Designing a Minibinder Against a Pseudomonas SiaC Family Protein

The target is a Pseudomonas protein containing a SiaC family regulatory phosphoprotein domain.

Target sequence: MDNFYIEATATSPEVDFRFDQHLLSMKGESYPENAAAFYAPIVQQLRAFLDAKEGATITANIALAYFNSSSTKMLFSIFDALDQSAEAGNRIEVNWYYEEEDETIFEFGEELKADFTSIIFNDHPVTT

The binding site is mostly helical, and the starting design is a 63-residue minibinder that meets it with two helices.

Starting binder sequence: SRREEVREFHRDLLRFMMTYHRLQKANRGDPELDRILAAMNAEIEILWAEFERLKRELAEAEQ

In silico complex, binder last:
Amino acid sequence: MDNFYIEATATSPEVDFRFDQHLLSMKGESYPENAAAFYAPIVQQLRAFLDAKEGATITANIALAYFNSSSTKMLFSIFDALDQSAEAGNRIEVNWYYEEEDETIFEFGEELKADFTSIIFNDHPVTT
Amino acid sequence: SRREEVREFHRDLLRFMMTYHRLQKANRGDPELDRILAAMNAEIEILWAEFERLKRELAEAEQ
Repeated sequence: MDNFYIEATATSPEVDFRFDQHLLSMKGESYPENAAAFYAPIVQQLRAFLDAKEGATITANIALAYFNSSSTKMLFSIFDALDQSAEAGNRIEVNWYYEEEDETIFEFGEELKADFTSIIFNDHPVTT
Repeated sequence: SRREEVREFHRDLLRFMMTYHRLQKANRGDPELDRILAAMNAEIEILWAEFERLKRELAEAEQ
């Protein structure tokens, strides 16, 4: 399947799914006017890619500096897809990037890690 | 502390939202569960707005 790219805006993240490299990336801030509309094609592409993989290693780099409630709900769907793929036998490595002093993003990552136990979840504090 | 209280509120809100997510996934078109999910979603929006207000107040106090 073709690589999937969405350019960042002021209110929505860059999405860069390099399916040919097994490398998934989301970066920026997320409070789109309609989170369901923004994330529907993203979740659809992700699930289609993951369902086609057997015994693969997939890396997801997630660097979201802010996300609102509706984006949070969509992130749960993304992590469901990643976790289900890991349960099915793929090696799913998630790199969670957060500003070192941002307790909110760190704590959210900890809740994701506690709930989606089949993925390999790595914390990456960054300084700016 | 005020910072710890805001952090705990956020954590409880995230866990409530995860419960909502799990119930939504488990739903097999049950009309009673649909009604419960709608009520939970309405509360999530109220609580998220309160969380953001508390975060703003904390940020202002720490300037």

On the target, one helical stretch supplies S69, T72, K73, F76, S77 and D80, and another supplies E103, T104, E107, F108, E111 and D115. Loop residues Y66, N68 and F116 also contribute. All structures and binding changes described here are computed predictions, not measurements. Each candidate makes one swap in the working design, the best binder so far, and is compared with it.

We begin with H21F, in the binder's first helix. H21 rests against the target's F76 and D80 and hydrogen-bonds to D80. I'd call H21F a winner for predicted binding. The phenyl ring gives up the hydrogen bond but lies against F76, S77 and D80, suggesting that broad nonpolar packing is worth more here. The working design now carries F21.

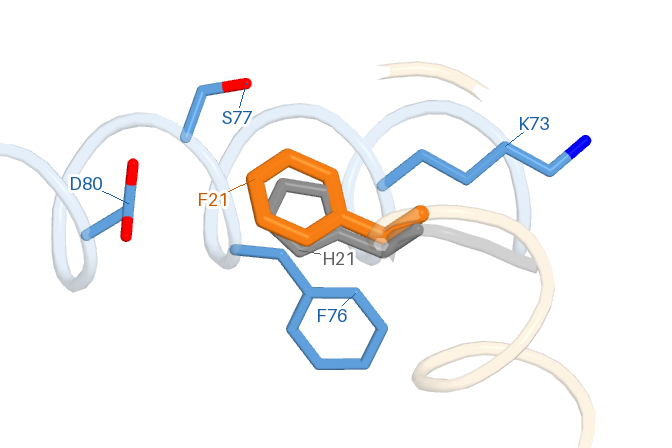
H21F near target residues K73, F76, S77 and D80, with the old side chain gray, the new one orange and the target blue. These views use one predicted model apiece and draw its polar contacts as dashes; a bond that most other predictions lack is treated as absent in the text.

F21L exchanges that ring, which covers the target's F76, S77 and D80, for leucine. The variant is predicted to preserve affinity. L21 touches K73 and F76, and the binder shifts, rearranging its salt bridges. Leucine seems an adequate nonpolar substitute but offers no advantage, so F21 stays.

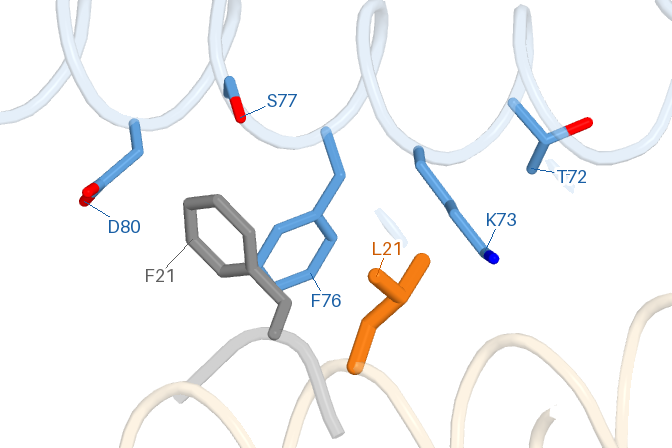
F21L beside target residues T72, K73, F76, S77 and D80.

M18E places an acid in the first helix, where methionine contacts the target's F76, D115 and F116. If we introduce it, we expect steady binding. E18 keeps F76 but loses F116 and sits near the like charge of D115, which loses its salt bridge to binder R22. A new bridge from binder R7 to target E107 may compensate. M18 is retained.

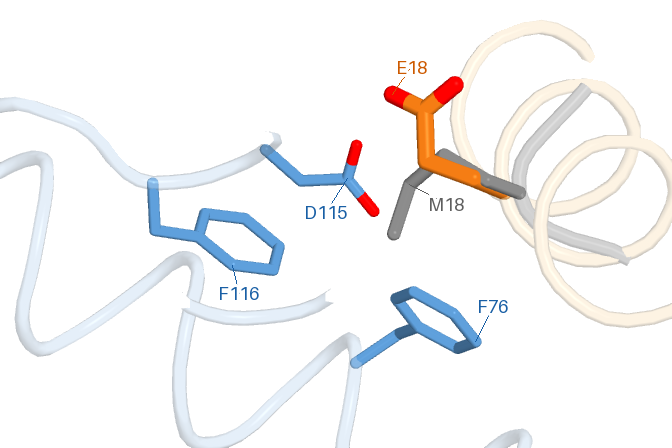
M18E beside target residues F76, D115 and F116.

R15F replaces a first-helix arginine that lies against the target's E111 and forms a salt bridge with it. Predicted affinity falls far below that of the working design. F15 still touches E111 but cannot pair with its charge, and a nonpolar ring is probably a poor neighbor for the carboxylate. The swap is dropped.

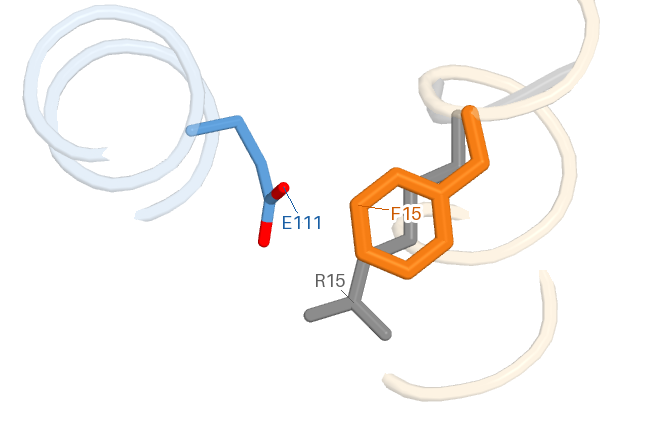
R15F beside target residue E111.

R28P alters the binder's connecting loop, where arginine has no lasting contact with the target. I'd call it neutral for predicted binding. Proline also stays clear of the target, and the loop apparently accommodates its restricted backbone. The working design keeps R28.

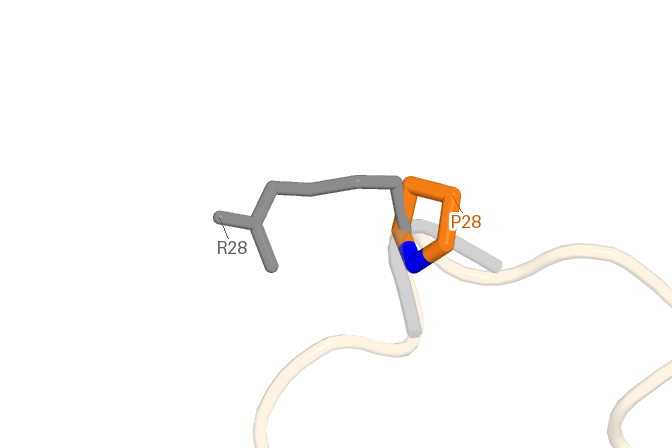
R28P, with no target residue close enough to draw.

Near the start of the first helix, R3K changes an arginine that leans on and pairs with the target's E103. The model marks this variant as affinity-preserving. Lysine loses the packing but keeps the salt bridge, so either positive side chain appears sufficient. R3 remains.

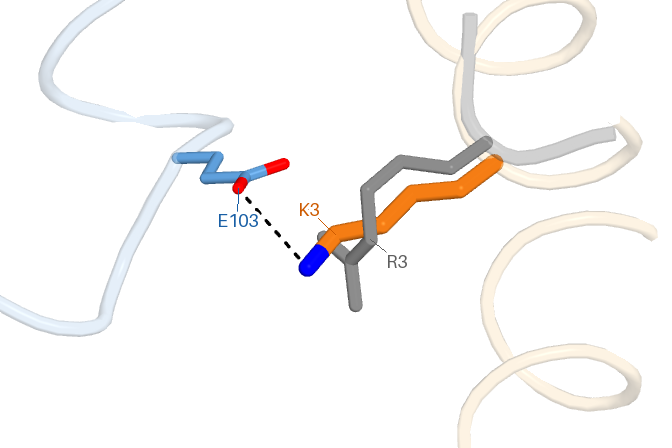
R3K beside target residue E103.

One turn along, R7E reverses the charge of a residue that pairs with the target's E103 and rests on E107. With this swap, we expect looser binding. E7 only grazes T104, and the binder shifts, breaking its R3 bridge to E103 and its R15 bridge to E111. Repulsion from the acidic target surface is the likely cause, and R7 is kept.

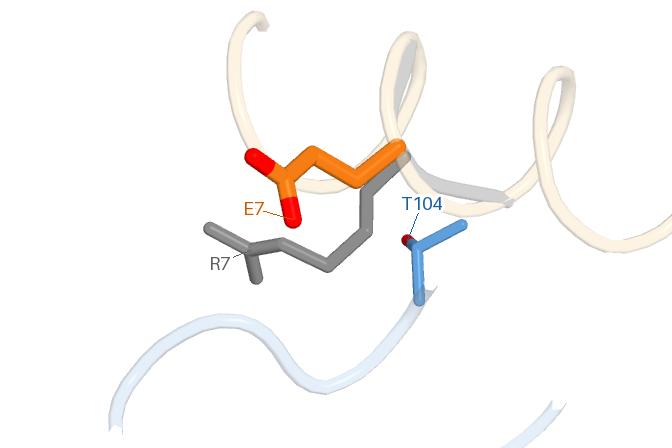
R7E beside target residue T104, with the old binder laid onto the new pose.

F21I returns to the ring that sits on the target's F76, S77 and D80. Computed affinity decreases relative to the working design. Isoleucine touches K73 and F76, just as leucine does, so these contacts do not explain the difference between them. Its branch next to the backbone may suit the helix or the local packing less well. F21 stays.

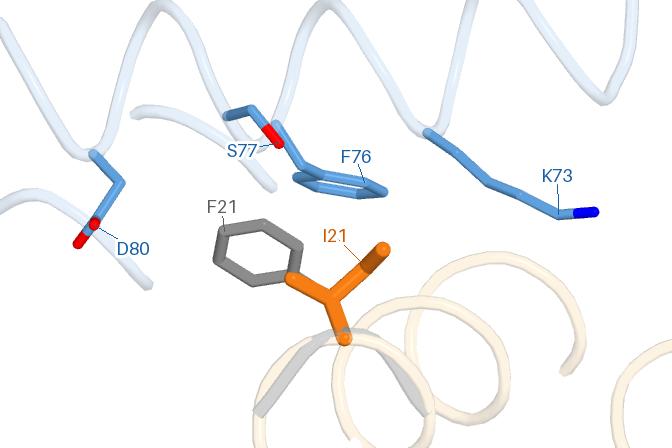
F21I beside target residues K73, F76, S77 and D80.

In the binder's second helix, I46R puts a charge on a position that makes no stable target contact. I'd call the predicted effect neutral. Arginine finds no partner on the target either, which probably explains the indifference. The swap is not carried forward.

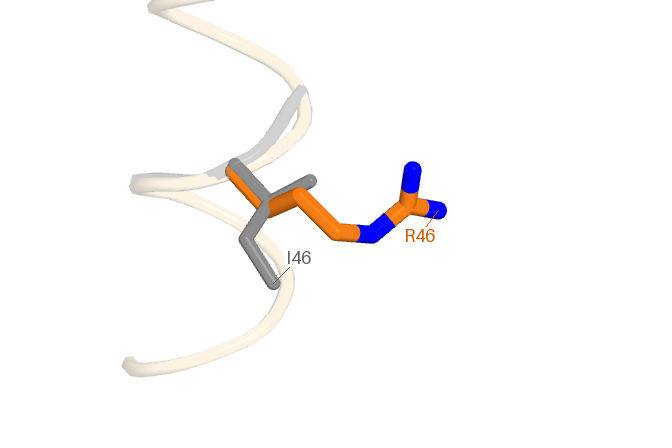
I46R, with no target residue close enough to draw.

R35E reverses a charge earlier in the same helix, again at a residue without a persistent target contact. This variant is predicted to preserve affinity. E35 likewise stays out of the interface, and comparison with R7E suggests that the location of a charge matters more than the binder's net charge. R35 is retained.

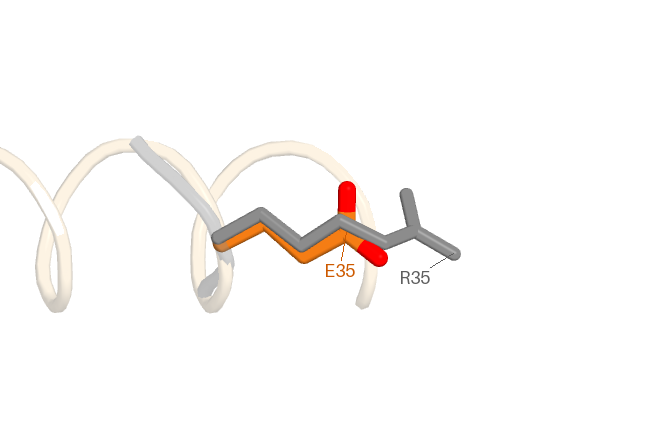
R35E, with no target residue close enough to draw.

F51H substitutes a smaller, more polar ring for the second-helix phenylalanine lying on the target's T104. If we introduce it, the model expects much looser binding. H51 contacts Y66 instead, and the binder moves, losing the salt bridges from its R3 and R7 to E103. Nonpolar contact with T104 may help hold this end in register, so F51 is kept.

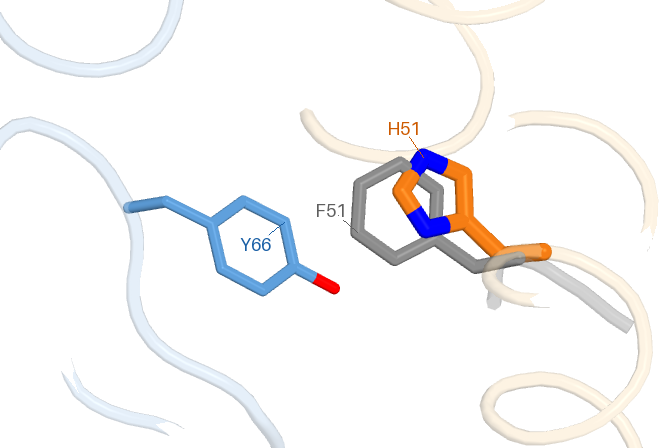
F51H beside target residue Y66, with the old binder laid onto the new pose.

N41Y enlarges a second-helix residue that hydrogen-bonds to the target's K73. Predicted affinity drops sharply against the working design. Tyrosine lies against K73 without the hydrogen bond, and the binder again shifts and loses its R3 and R7 bridges to E103. The ring is probably too bulky for a place suited to a compact polar group. N41 stays.

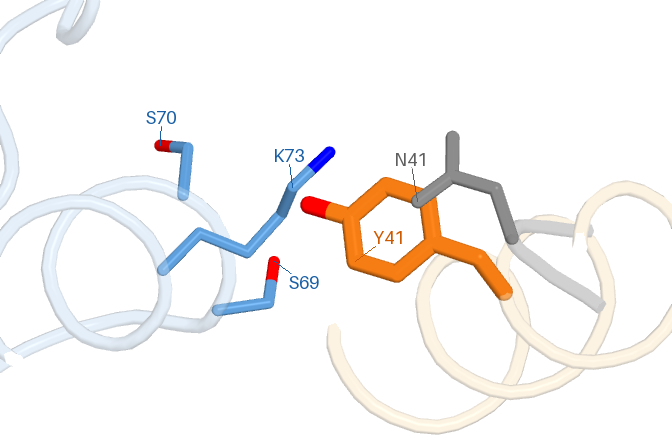
N41Y beside target residues S69, S70 and K73.

R11M removes the charge from a first-helix residue that forms a salt bridge with the target's E107. I'd call it neutral for modelled binding. Methionine lies along E107 and E111, while binder H10 gains a hydrogen bond to E107. These contacts may make up for the lost bridge, but with no net gain, R11 remains.

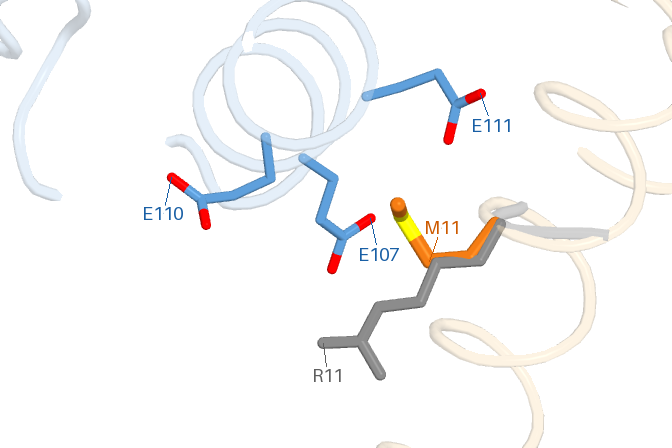
R11M beside target residues E107, E110 and E111.

M17Y changes a first-helix methionine nestled among the target's S69, T72, K73 and F76. The model classes this variant as affinity-lowering. Tyrosine keeps these neighbors and adds a hydrogen bond to S69, but the salt bridge from binder R22 to target D115 disappears. A rigid ring may fit less comfortably than flexible methionine, and the swap is dropped.

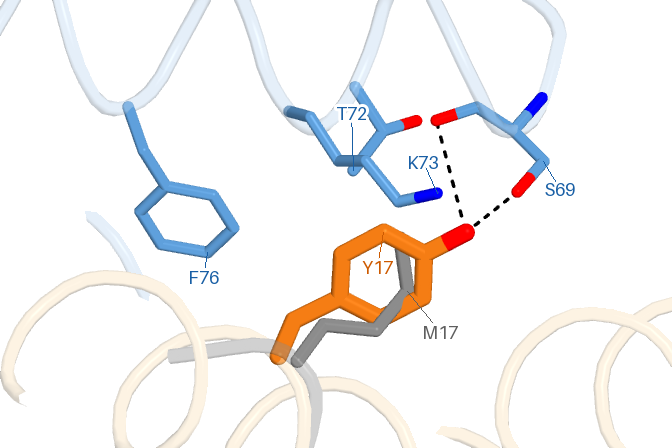
M17Y beside target residues S69, T72, K73 and F76.

R11K keeps the positive charge at the binder position that pairs with the target's E107. Here we expect steady binding. Lysine merely brushes E111, while binder R7 takes up a salt bridge to E107. Together with R11M, this suggests that position 11's own bridge is dispensable when a neighbor can engage E107. The working design is unchanged.

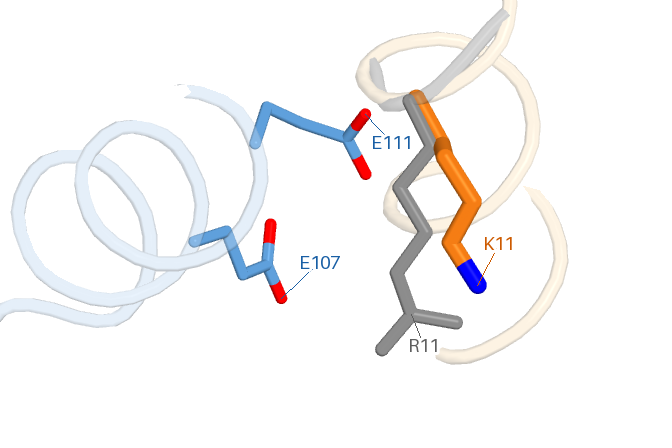
R11K beside target residues E107 and E111.

M18L revisits the methionine that meets the target's F76, D115 and F116. Computed affinity roughly matches that of the working design. Leucine preserves the same contacts, as is plausible for a nonpolar residue of similar size. Since glutamate is also tolerated, the position appears forgiving. M18 stays.

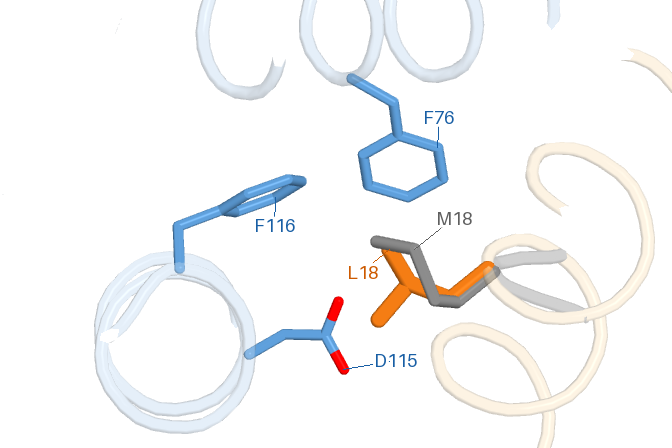
M18L beside target residues F76, D115 and F116.

H10R lengthens a first-helix residue that rests on the target's T104. I'd call it neutral for predicted binding. Arginine hydrogen-bonds to T104, pairs with E107 and lies against both. The added contacts bring no clear benefit, perhaps because binder R7 and R11 already serve this acidic patch. The swap is not adopted.

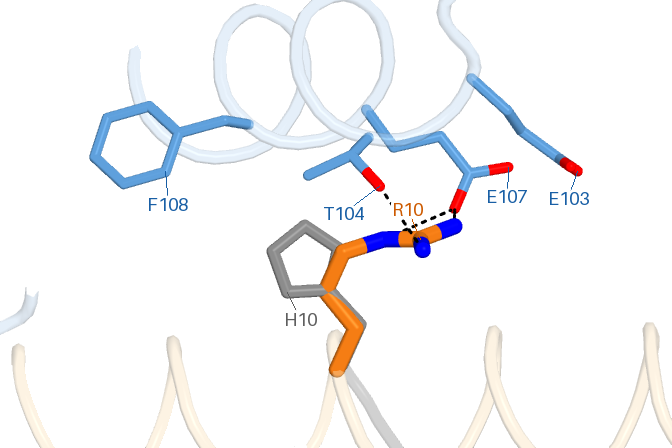
H10R beside target residues E103, T104, E107 and F108.

E52D shortens a second-helix acid that hydrogen-bonds to the target's Y66. This variant is predicted to preserve affinity. Aspartate scarcely reaches Y66, which suggests that the hydrogen bond contributes little. E52 is retained.

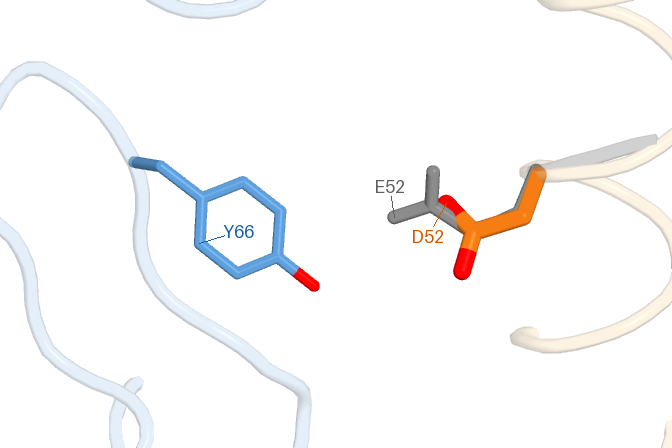
E52D beside target residue Y66.

H10Y puts a larger ring in place of the histidine on the target's T104. If we introduce it, we expect tighter binding. Y10 spans T104 and E107, and binder R7 gains packing on E103 and a salt bridge to E107. Arginine at position 10 also reaches both target residues, so the benefit may come from the broad aromatic face. Y10 joins the working design.

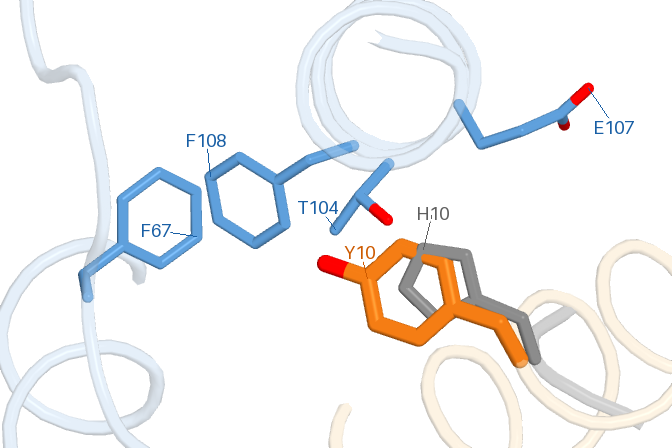
H10Y beside target residues F67, T104, E107 and F108.

The best design overall is therefore H10Y/H21F, which is predicted to bind far better than the start and has a confidently modelled interface.

Final binder sequence: SRREEVREFYRDLLRFMMTYFRLQKANRGDPELDRILAAMNAEIEILWAEFERLKRELAEAEQ

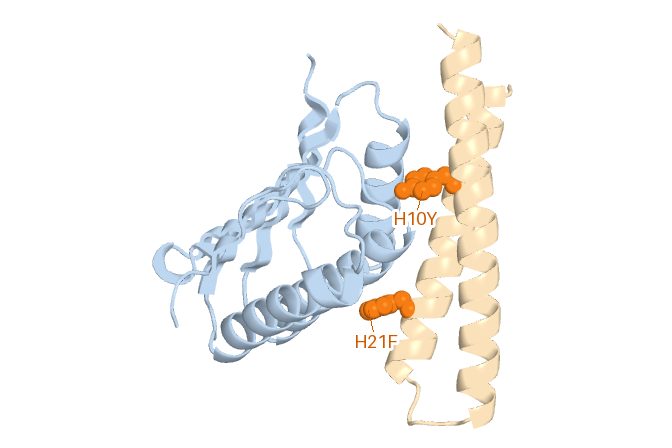
The final complex, with the target pale blue, the binder pale orange and the changed side chains shown as orange spheres.

The predictions favor a binder with a largely nonpolar contact strip bordered by positive charges. They prefer tyrosine at binder position 10 over the target's T104 and E107, and phenylalanine at 21 over F76, S77 and D80, with leucine an acceptable alternative at 21. They also favor flexible methionine at 17, phenylalanine at 51 against T104, and compact, polar asparagine at 41 beside K73. Binder L14, Y20 and W48 add packing, while R22, K25 and E45 add salt bridges, though none of these is tested by a swap.

Along the target's acidic E103, E107 and E111, the predictions favor arginine at binder positions 7 and 15, although R15 shows no steady contact in the final model. Positions 3, 11, 18 and 52 accept the alternatives tried, as do 28, 35 and 46 outside the interface. The changes to avoid are an acid at 7, phenylalanine at 15, tyrosine at 17 or 41, isoleucine at 21 and histidine at 51.